# Designing a minibinder against UPF0102 protein NCTC12858_00474

The site on UPF0102 protein NCTC12858_00474, from Porphyromonadaceae, mixes greasy and basic chemistry. Hydrophobic side chains lie among lysines and arginines on a helical face, beside a proline-containing loop. A binder has to cover the nonpolar surface without burying unpaired charges. All structures and outcomes here are computed, and none has been tested by experiment.

Target sequence: MARHNLLGERGEEAARNLLQAKGYRLLECNWVWSSKEIDIICQDHSYIVFVEVKTRTEGTAFSAHKAIDRQKIYNIVVAANHYIRTSGTSLRVRYDIVDVIAHTDGTLTLNHTEAAFHPPMMRQTYRALHHRSRNKNK

Starting binder, 84 residues: MFKKLKNEDDVYELIMAGLGKAFKDGNENAIKDFIEWYNKNYPDLKVDKSGLFDDEEFDFSVDNIFEVMDKLYIKIMEKLDKQQ

At the start, binder helix 1 lays Tyr12, Met16 and Phe23 along a target surface that includes Arg70, Tyr74, Asn81 and Met122. On binder helix 3, Val62 and Phe66 meet target Ile73, and Phe66 also covers the loop from His118 to Pro120. The rest of helix 3 follows the target's tail as far as His130. Every change below is to the binder and is made on the best design so far.

## 1. S61E

With S61E, the design outperforms the starting binder in silico, and the change is kept. Position 61 lies in the loop before helix 3, where neither serine nor glutamate holds a lasting contact at this stage. Nearby, binder Asp63 gains a hydrogen bond to the backbone of target His118. An added acid may suit this basic target, but any benefit appears indirect.

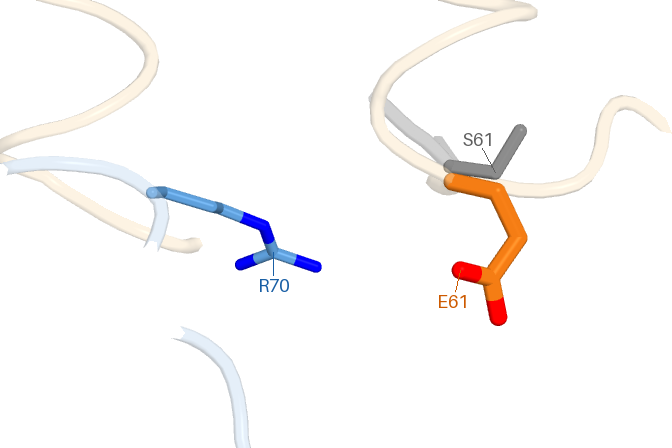
S61E near target Arg70, with the old side chain gray, the new one orange and target residues blue. Only one of the repeated predictions is pictured each time, with dashes for its possible hydrogen bonds; the text goes by what most predictions agree on, which may be fewer bonds.

## 2. E78K

E78K gives a poorer predicted binder and is dropped. Glu78, on helix 3, rests against target His130 and hydrogen-bonds to it, whereas the lysine variant cannot be placed reliably. Putting a positive charge beside the arginine-rich tail is a plausible cause.

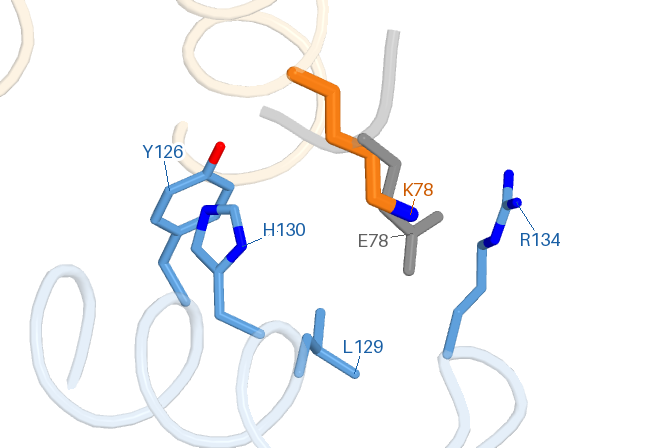
E78K with target Tyr126, Leu129, His130 and Arg134.

## 3. N7T

The N7T design is superior by the score and becomes the best design so far. Neither asparagine nor threonine at this loop position engages the target consistently, so the contacts leave the gain unexplained.

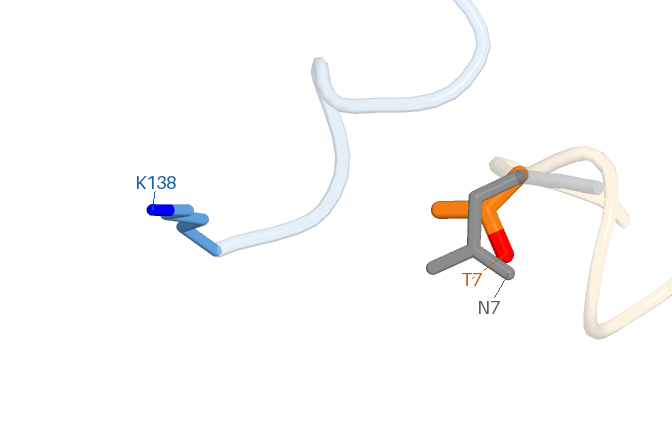
N7T with target Lys138.

## 4. A17V and E67K

Together, A17V and E67K make a better predicted binder, and both carry forward. On helix 1, Val17 just reaches target Tyr74, which alanine does not. Position 67, on helix 3, has no regular partner with either charge.

The surrounding interface shifts. Binder Phe23 gains a backbone hydrogen bond with target Arg70, Val62 settles against that arginine, and Met69 meets target Pro120. Meanwhile, binder Leu19, Phe60 and Ile74 lose their respective contacts with target Tyr74, Arg70 and Thr125. The binder may be seated better, though neither change can be credited alone.

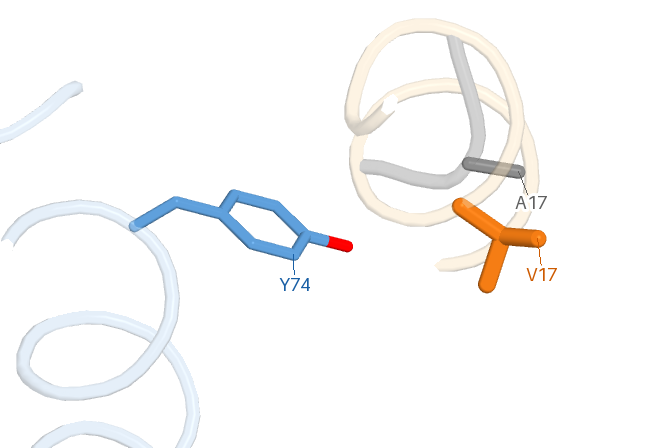
A17V beside target Tyr74.

## 5. F66H and E78D

Combining F66H with E78D underperforms in silico, and neither is kept. Both are on helix 3. Phe66 spans target Ile73, His118, Pro119 and Pro120, while histidine retains only the prolines. Asp78 hydrogen-bonds to target His130, which Glu78 by now only grazes, and binder Asp81 loses its packing against target Tyr126. A smaller, more polar ring probably covers the hydrophobic patch less well, but the changes are not separated.

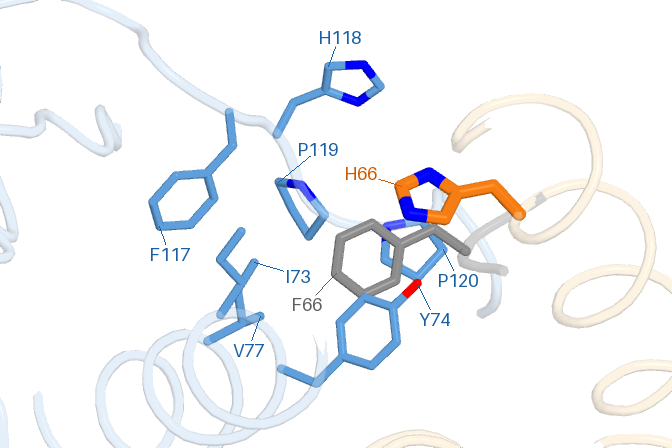
F66H among target Ile73, Tyr74, Val77 and the stretch from Phe117 to Pro120.

## 6. K21P and K49E

K21P and K49E yield a design that outperforms the best so far in silico, so both stay. Position 21 in helix 1 and position 49 in a loop lack stable target contacts before and after. Elsewhere, binder Glu78 recovers its packing and hydrogen bond with target His130. Losing two lysines could ease repulsion from the basic target, and proline may reshape helix 1, but the contacts establish neither idea.

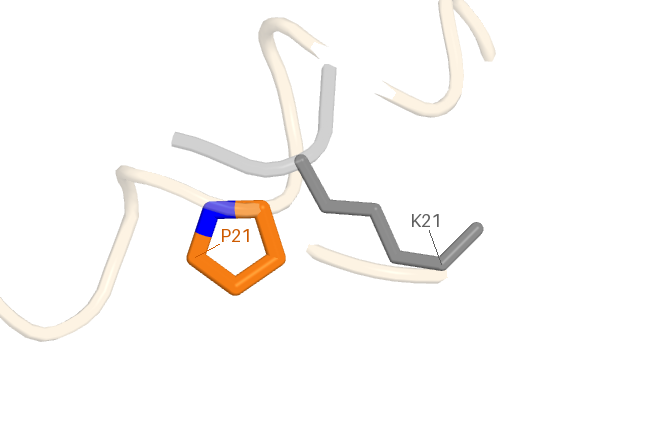
K21P, with no target residue near enough to be drawn.

## 7. D25E, Y73L and D81E

The design carrying D25E, Y73L and D81E is a better predicted binder, and all three are adopted. Position 25, on helix 1, brushes target Arg70 with either acid. On helix 3, Tyr73 lies against target Met122, Arg123 and Tyr126, and Asp81 contacts and hydrogen-bonds to Tyr126. Their replacements give up these interactions. Binder Glu8 and Asp9 also lose salt bridges to target Arg127 and Arg123, and binder Ile15 leaves target Met122.

In exchange, binder Tyr12 now rests on target Pro120 and hydrogen-bonds to its backbone, while Asp63 adds a hydrogen bond to the target His118 side chain. A closer fit to the loop seems to be worth more than the hold on the tail.

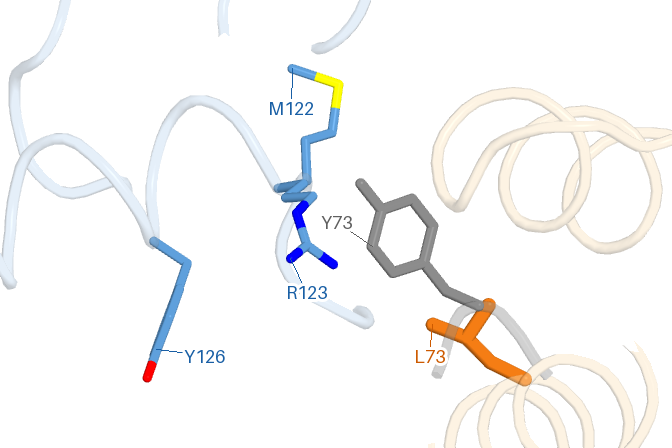
Y73L with target Met122, Arg123 and Tyr126.

## 8. M16W and E25Q

Pairing M16W with E25Q is far inferior by the score, and both are discarded. In helix 1, Met16 lies against target Val77 and shares a backbone hydrogen bond with Tyr74, while Glu25 only skims Arg70. The variant has no dependable pose. Tryptophan may be too bulky for the space a flexible methionine fills, although losing the negative charge could contribute.

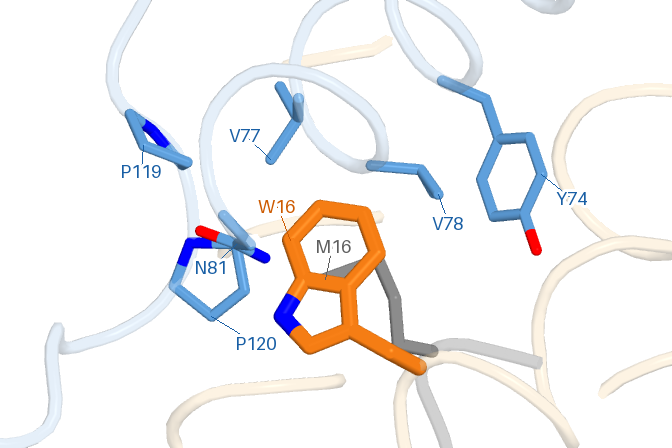
M16W with target Tyr74, Val77, Val78, Asn81, Pro119 and Pro120.

## 9. I65E

I65E underperforms by a wide margin in silico and is set aside. Ile65, on helix 3, makes only glancing contact with target Arg70, yet with glutamate the prediction finds no convincing complex. The isoleucine may support the binder's own hydrophobic packing, which a charge would disturb even with an arginine nearby.

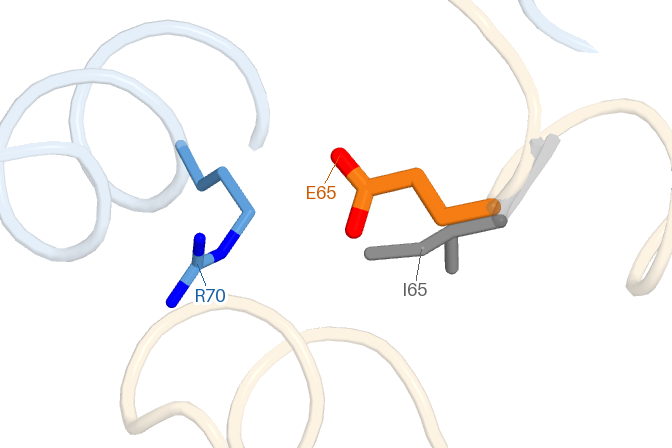
I65E near target Arg70, overlaid on the earlier pose.

## 10. F60Q and F66D

F60Q and F66D produce a much poorer predicted binder and are not retained. Phe60, in a loop, is at the fringe of target Arg70. Phe66 by now covers target Ile73, Val77 and the run from Phe117 to Pro120. The variant's placement is uncertain. A short, charged aspartate is an unlikely match for that nonpolar patch, in keeping with the histidine result, though Phe60 may matter too.

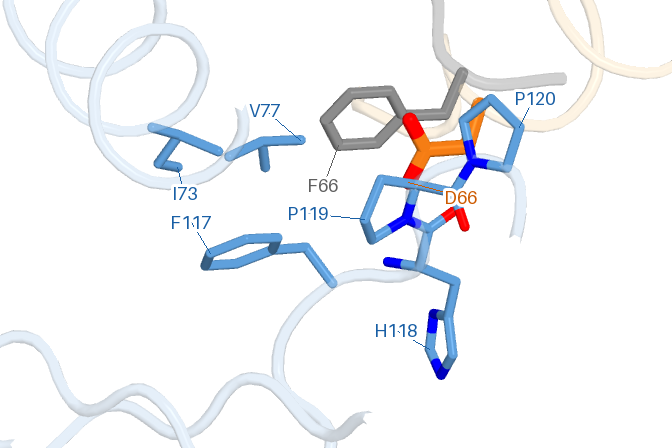
F66D overlaid on the earlier pose, with target Ile73, Val77 and Phe117 through Pro120.

## 11. E13W, V17W and M69Y

With E13W, V17W and M69Y, the design is far inferior by the score, and none is kept. On helix 1, Glu13 forms a salt bridge with target Arg85 and Val17 lightly meets Tyr74. Met69, on helix 3, leans on target Pro120. No reliable pose emerges with the aromatic replacements. Crowding and the loss of the acid are both plausible causes.

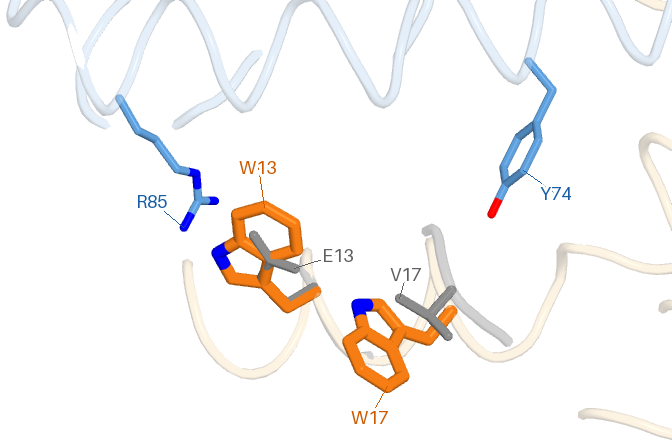
E13W and V17W overlaid on the earlier pose, with target Tyr74 and Arg85.

## 12. D63Y

D63Y alone gives a much poorer predicted binder and is dropped. Asp63, early in helix 3, sits against target Phe117 and His118 and hydrogen-bonds to both the backbone and side chain of the histidine. The tyrosine variant has no trustworthy placement. A large ring probably cannot reproduce the close polar fit of a compact carboxylate.

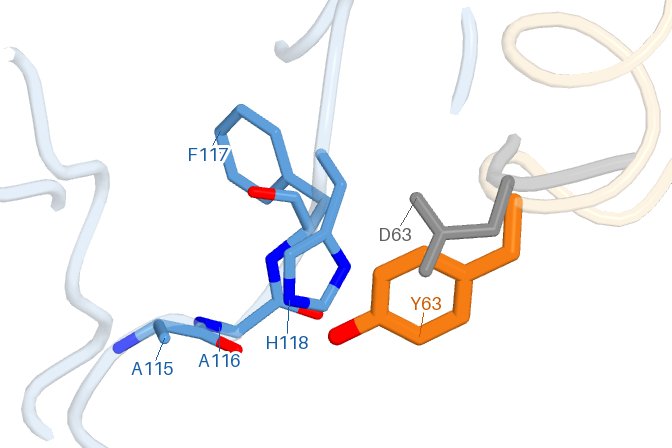
D63Y overlaid on the earlier pose, with target Ala115, Ala116, Phe117 and His118.

## 13. V62S

The V62S design underperforms heavily in silico, so valine stays. Val62, on helix 3, nestles against target Arg70 and Ile73, and with serine the complex is no longer predicted with confidence. The isoleucine and the arginine's hydrocarbon stem likely need a nonpolar partner.

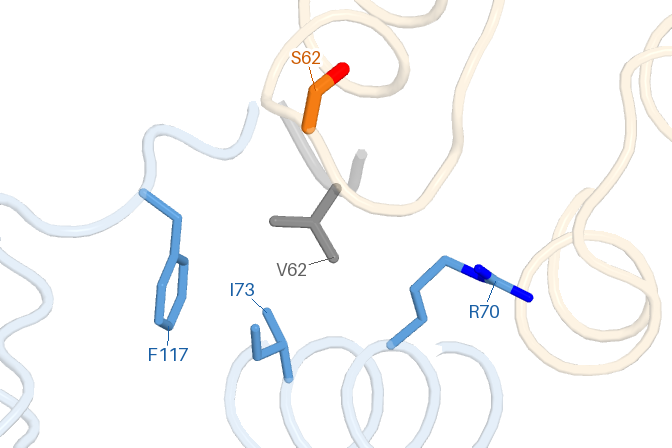
V62S overlaid on the earlier pose, with target Arg70, Ile73 and Phe117.

## 14. L73Y and E81D

L73Y and E81D restore two starting residues on helix 3, and the result is inferior by the score. Leu73 and Glu81, which have no persistent target contacts, therefore remain. Tyr73 again meets target Met122, Arg123 and Tyr126, and Asp81 regains Tyr126. The salt bridges from binder Glu8 and Asp9 return, as does the contact of Ile15 with target Met122.

However, binder Tyr12 loses target Pro120, and Asp63 loses its bond to the target His118 side chain. Because Glu25 is still present, this ties the trade between tail and loop in design 7 to positions 73 and 81 as a pair.

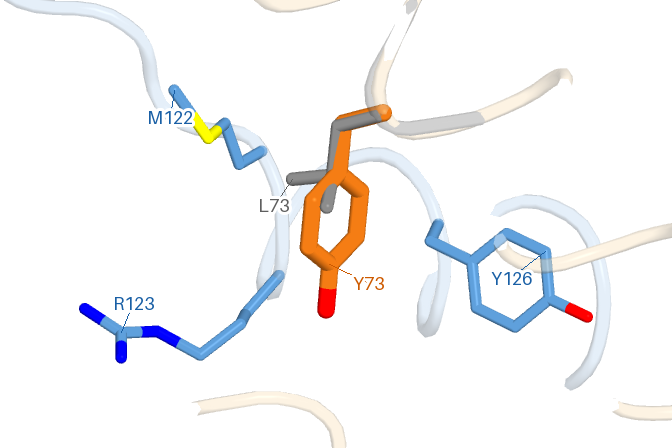
L73Y with target Met122, Arg123 and Tyr126, the old binder overlaid on the new pose.

## 15. V62S, D63S and M69F

V62S, D63S and M69F together make a far poorer predicted binder, and all are discarded. The original helix 3 residues contact target Arg70 and Ile73, Phe117 and His118, and Pro120, respectively. The variant's pose is unresolved. Since V62S alone causes a large drop, little can be inferred about the other two changes.

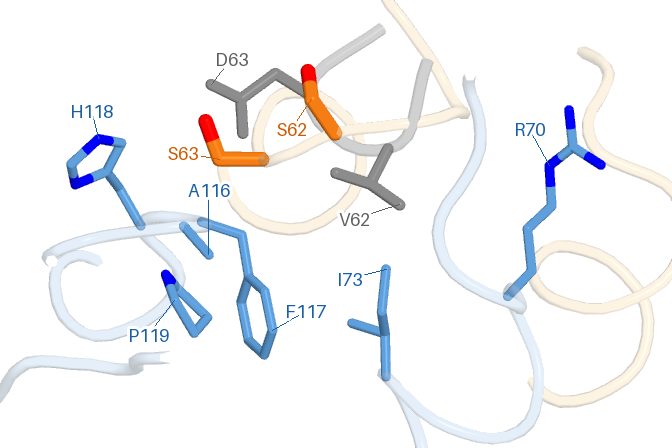
D63S and V62S with target Arg70, Ile73 and Ala116 through Pro119.

## 16. F23M

F23M is far inferior by the score and is not adopted. Phe23, on helix 1, lies against target Arg70 and Tyr74 and shares a backbone hydrogen bond with the arginine. Methionine leaves the pose in doubt. Being hydrophobic seems insufficient here, perhaps because a flat, rigid ring fits these side chains better than a flexible chain does.

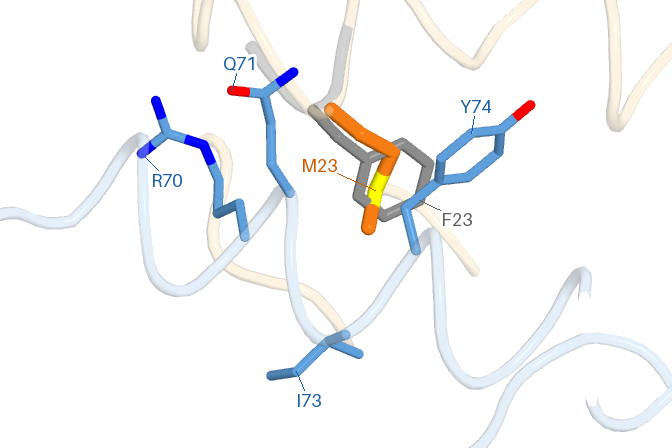
F23M overlaid on the earlier pose, with target Arg70, Gln71, Ile73 and Tyr74.

## What the predictions favor

Design 7 is the overall best, carrying N7T, A17V, K21P, D25E, K49E, S61E, E67K, Y73L and D81E. It far outperforms the start in silico, and its interface is predicted with confidence.

Final binder: MFKKLKTEDDVYELIMVGLGPAFKEGNENAIKDFIEWYNKNYPDLKVDESGLFDDEEFDFEVDNIFKVMDKLLIKIMEKLEKQQ

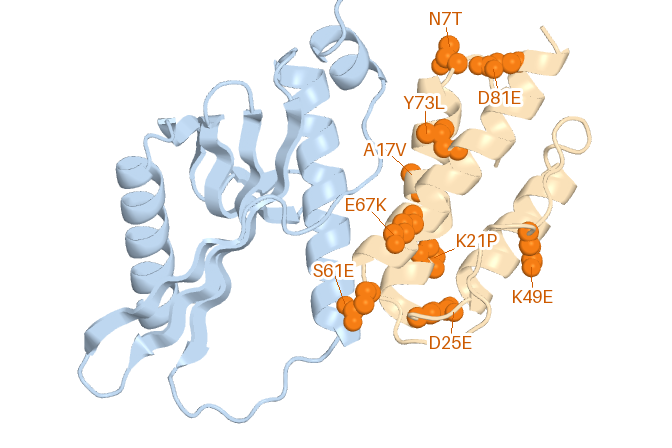
The final complex, with the target pale blue, the binder pale orange and side chains that differ from the start as orange spheres.

The predictions favor a hydrophobic center over target Arg70, Ile73, Tyr74, Val77 and the proline loop. Single changes support an aromatic ring at binder position 23, branched nonpolar residues at 62 and 65, and a compact acid at 63 facing target His118. Combined changes suggest, less firmly, keeping phenylalanine at 66 and methionine at 16 and 69.

Around that center, binder Tyr12 hydrogen-bonds to target Asn81 and the Pro120 backbone, Lys24 meets target Arg70 and Gln71, and Asp70 rests on target Pro120. Binder Glu13 and Glu61 form salt bridges with target Arg85 and Lys66.

The predictions disfavor polar replacements in the hydrophobic center, added bulk at established contacts, and lysine at binder position 78. They also prefer a close fit to target His118 and Pro120 over a longer interface that reaches along the tail at that loop's expense.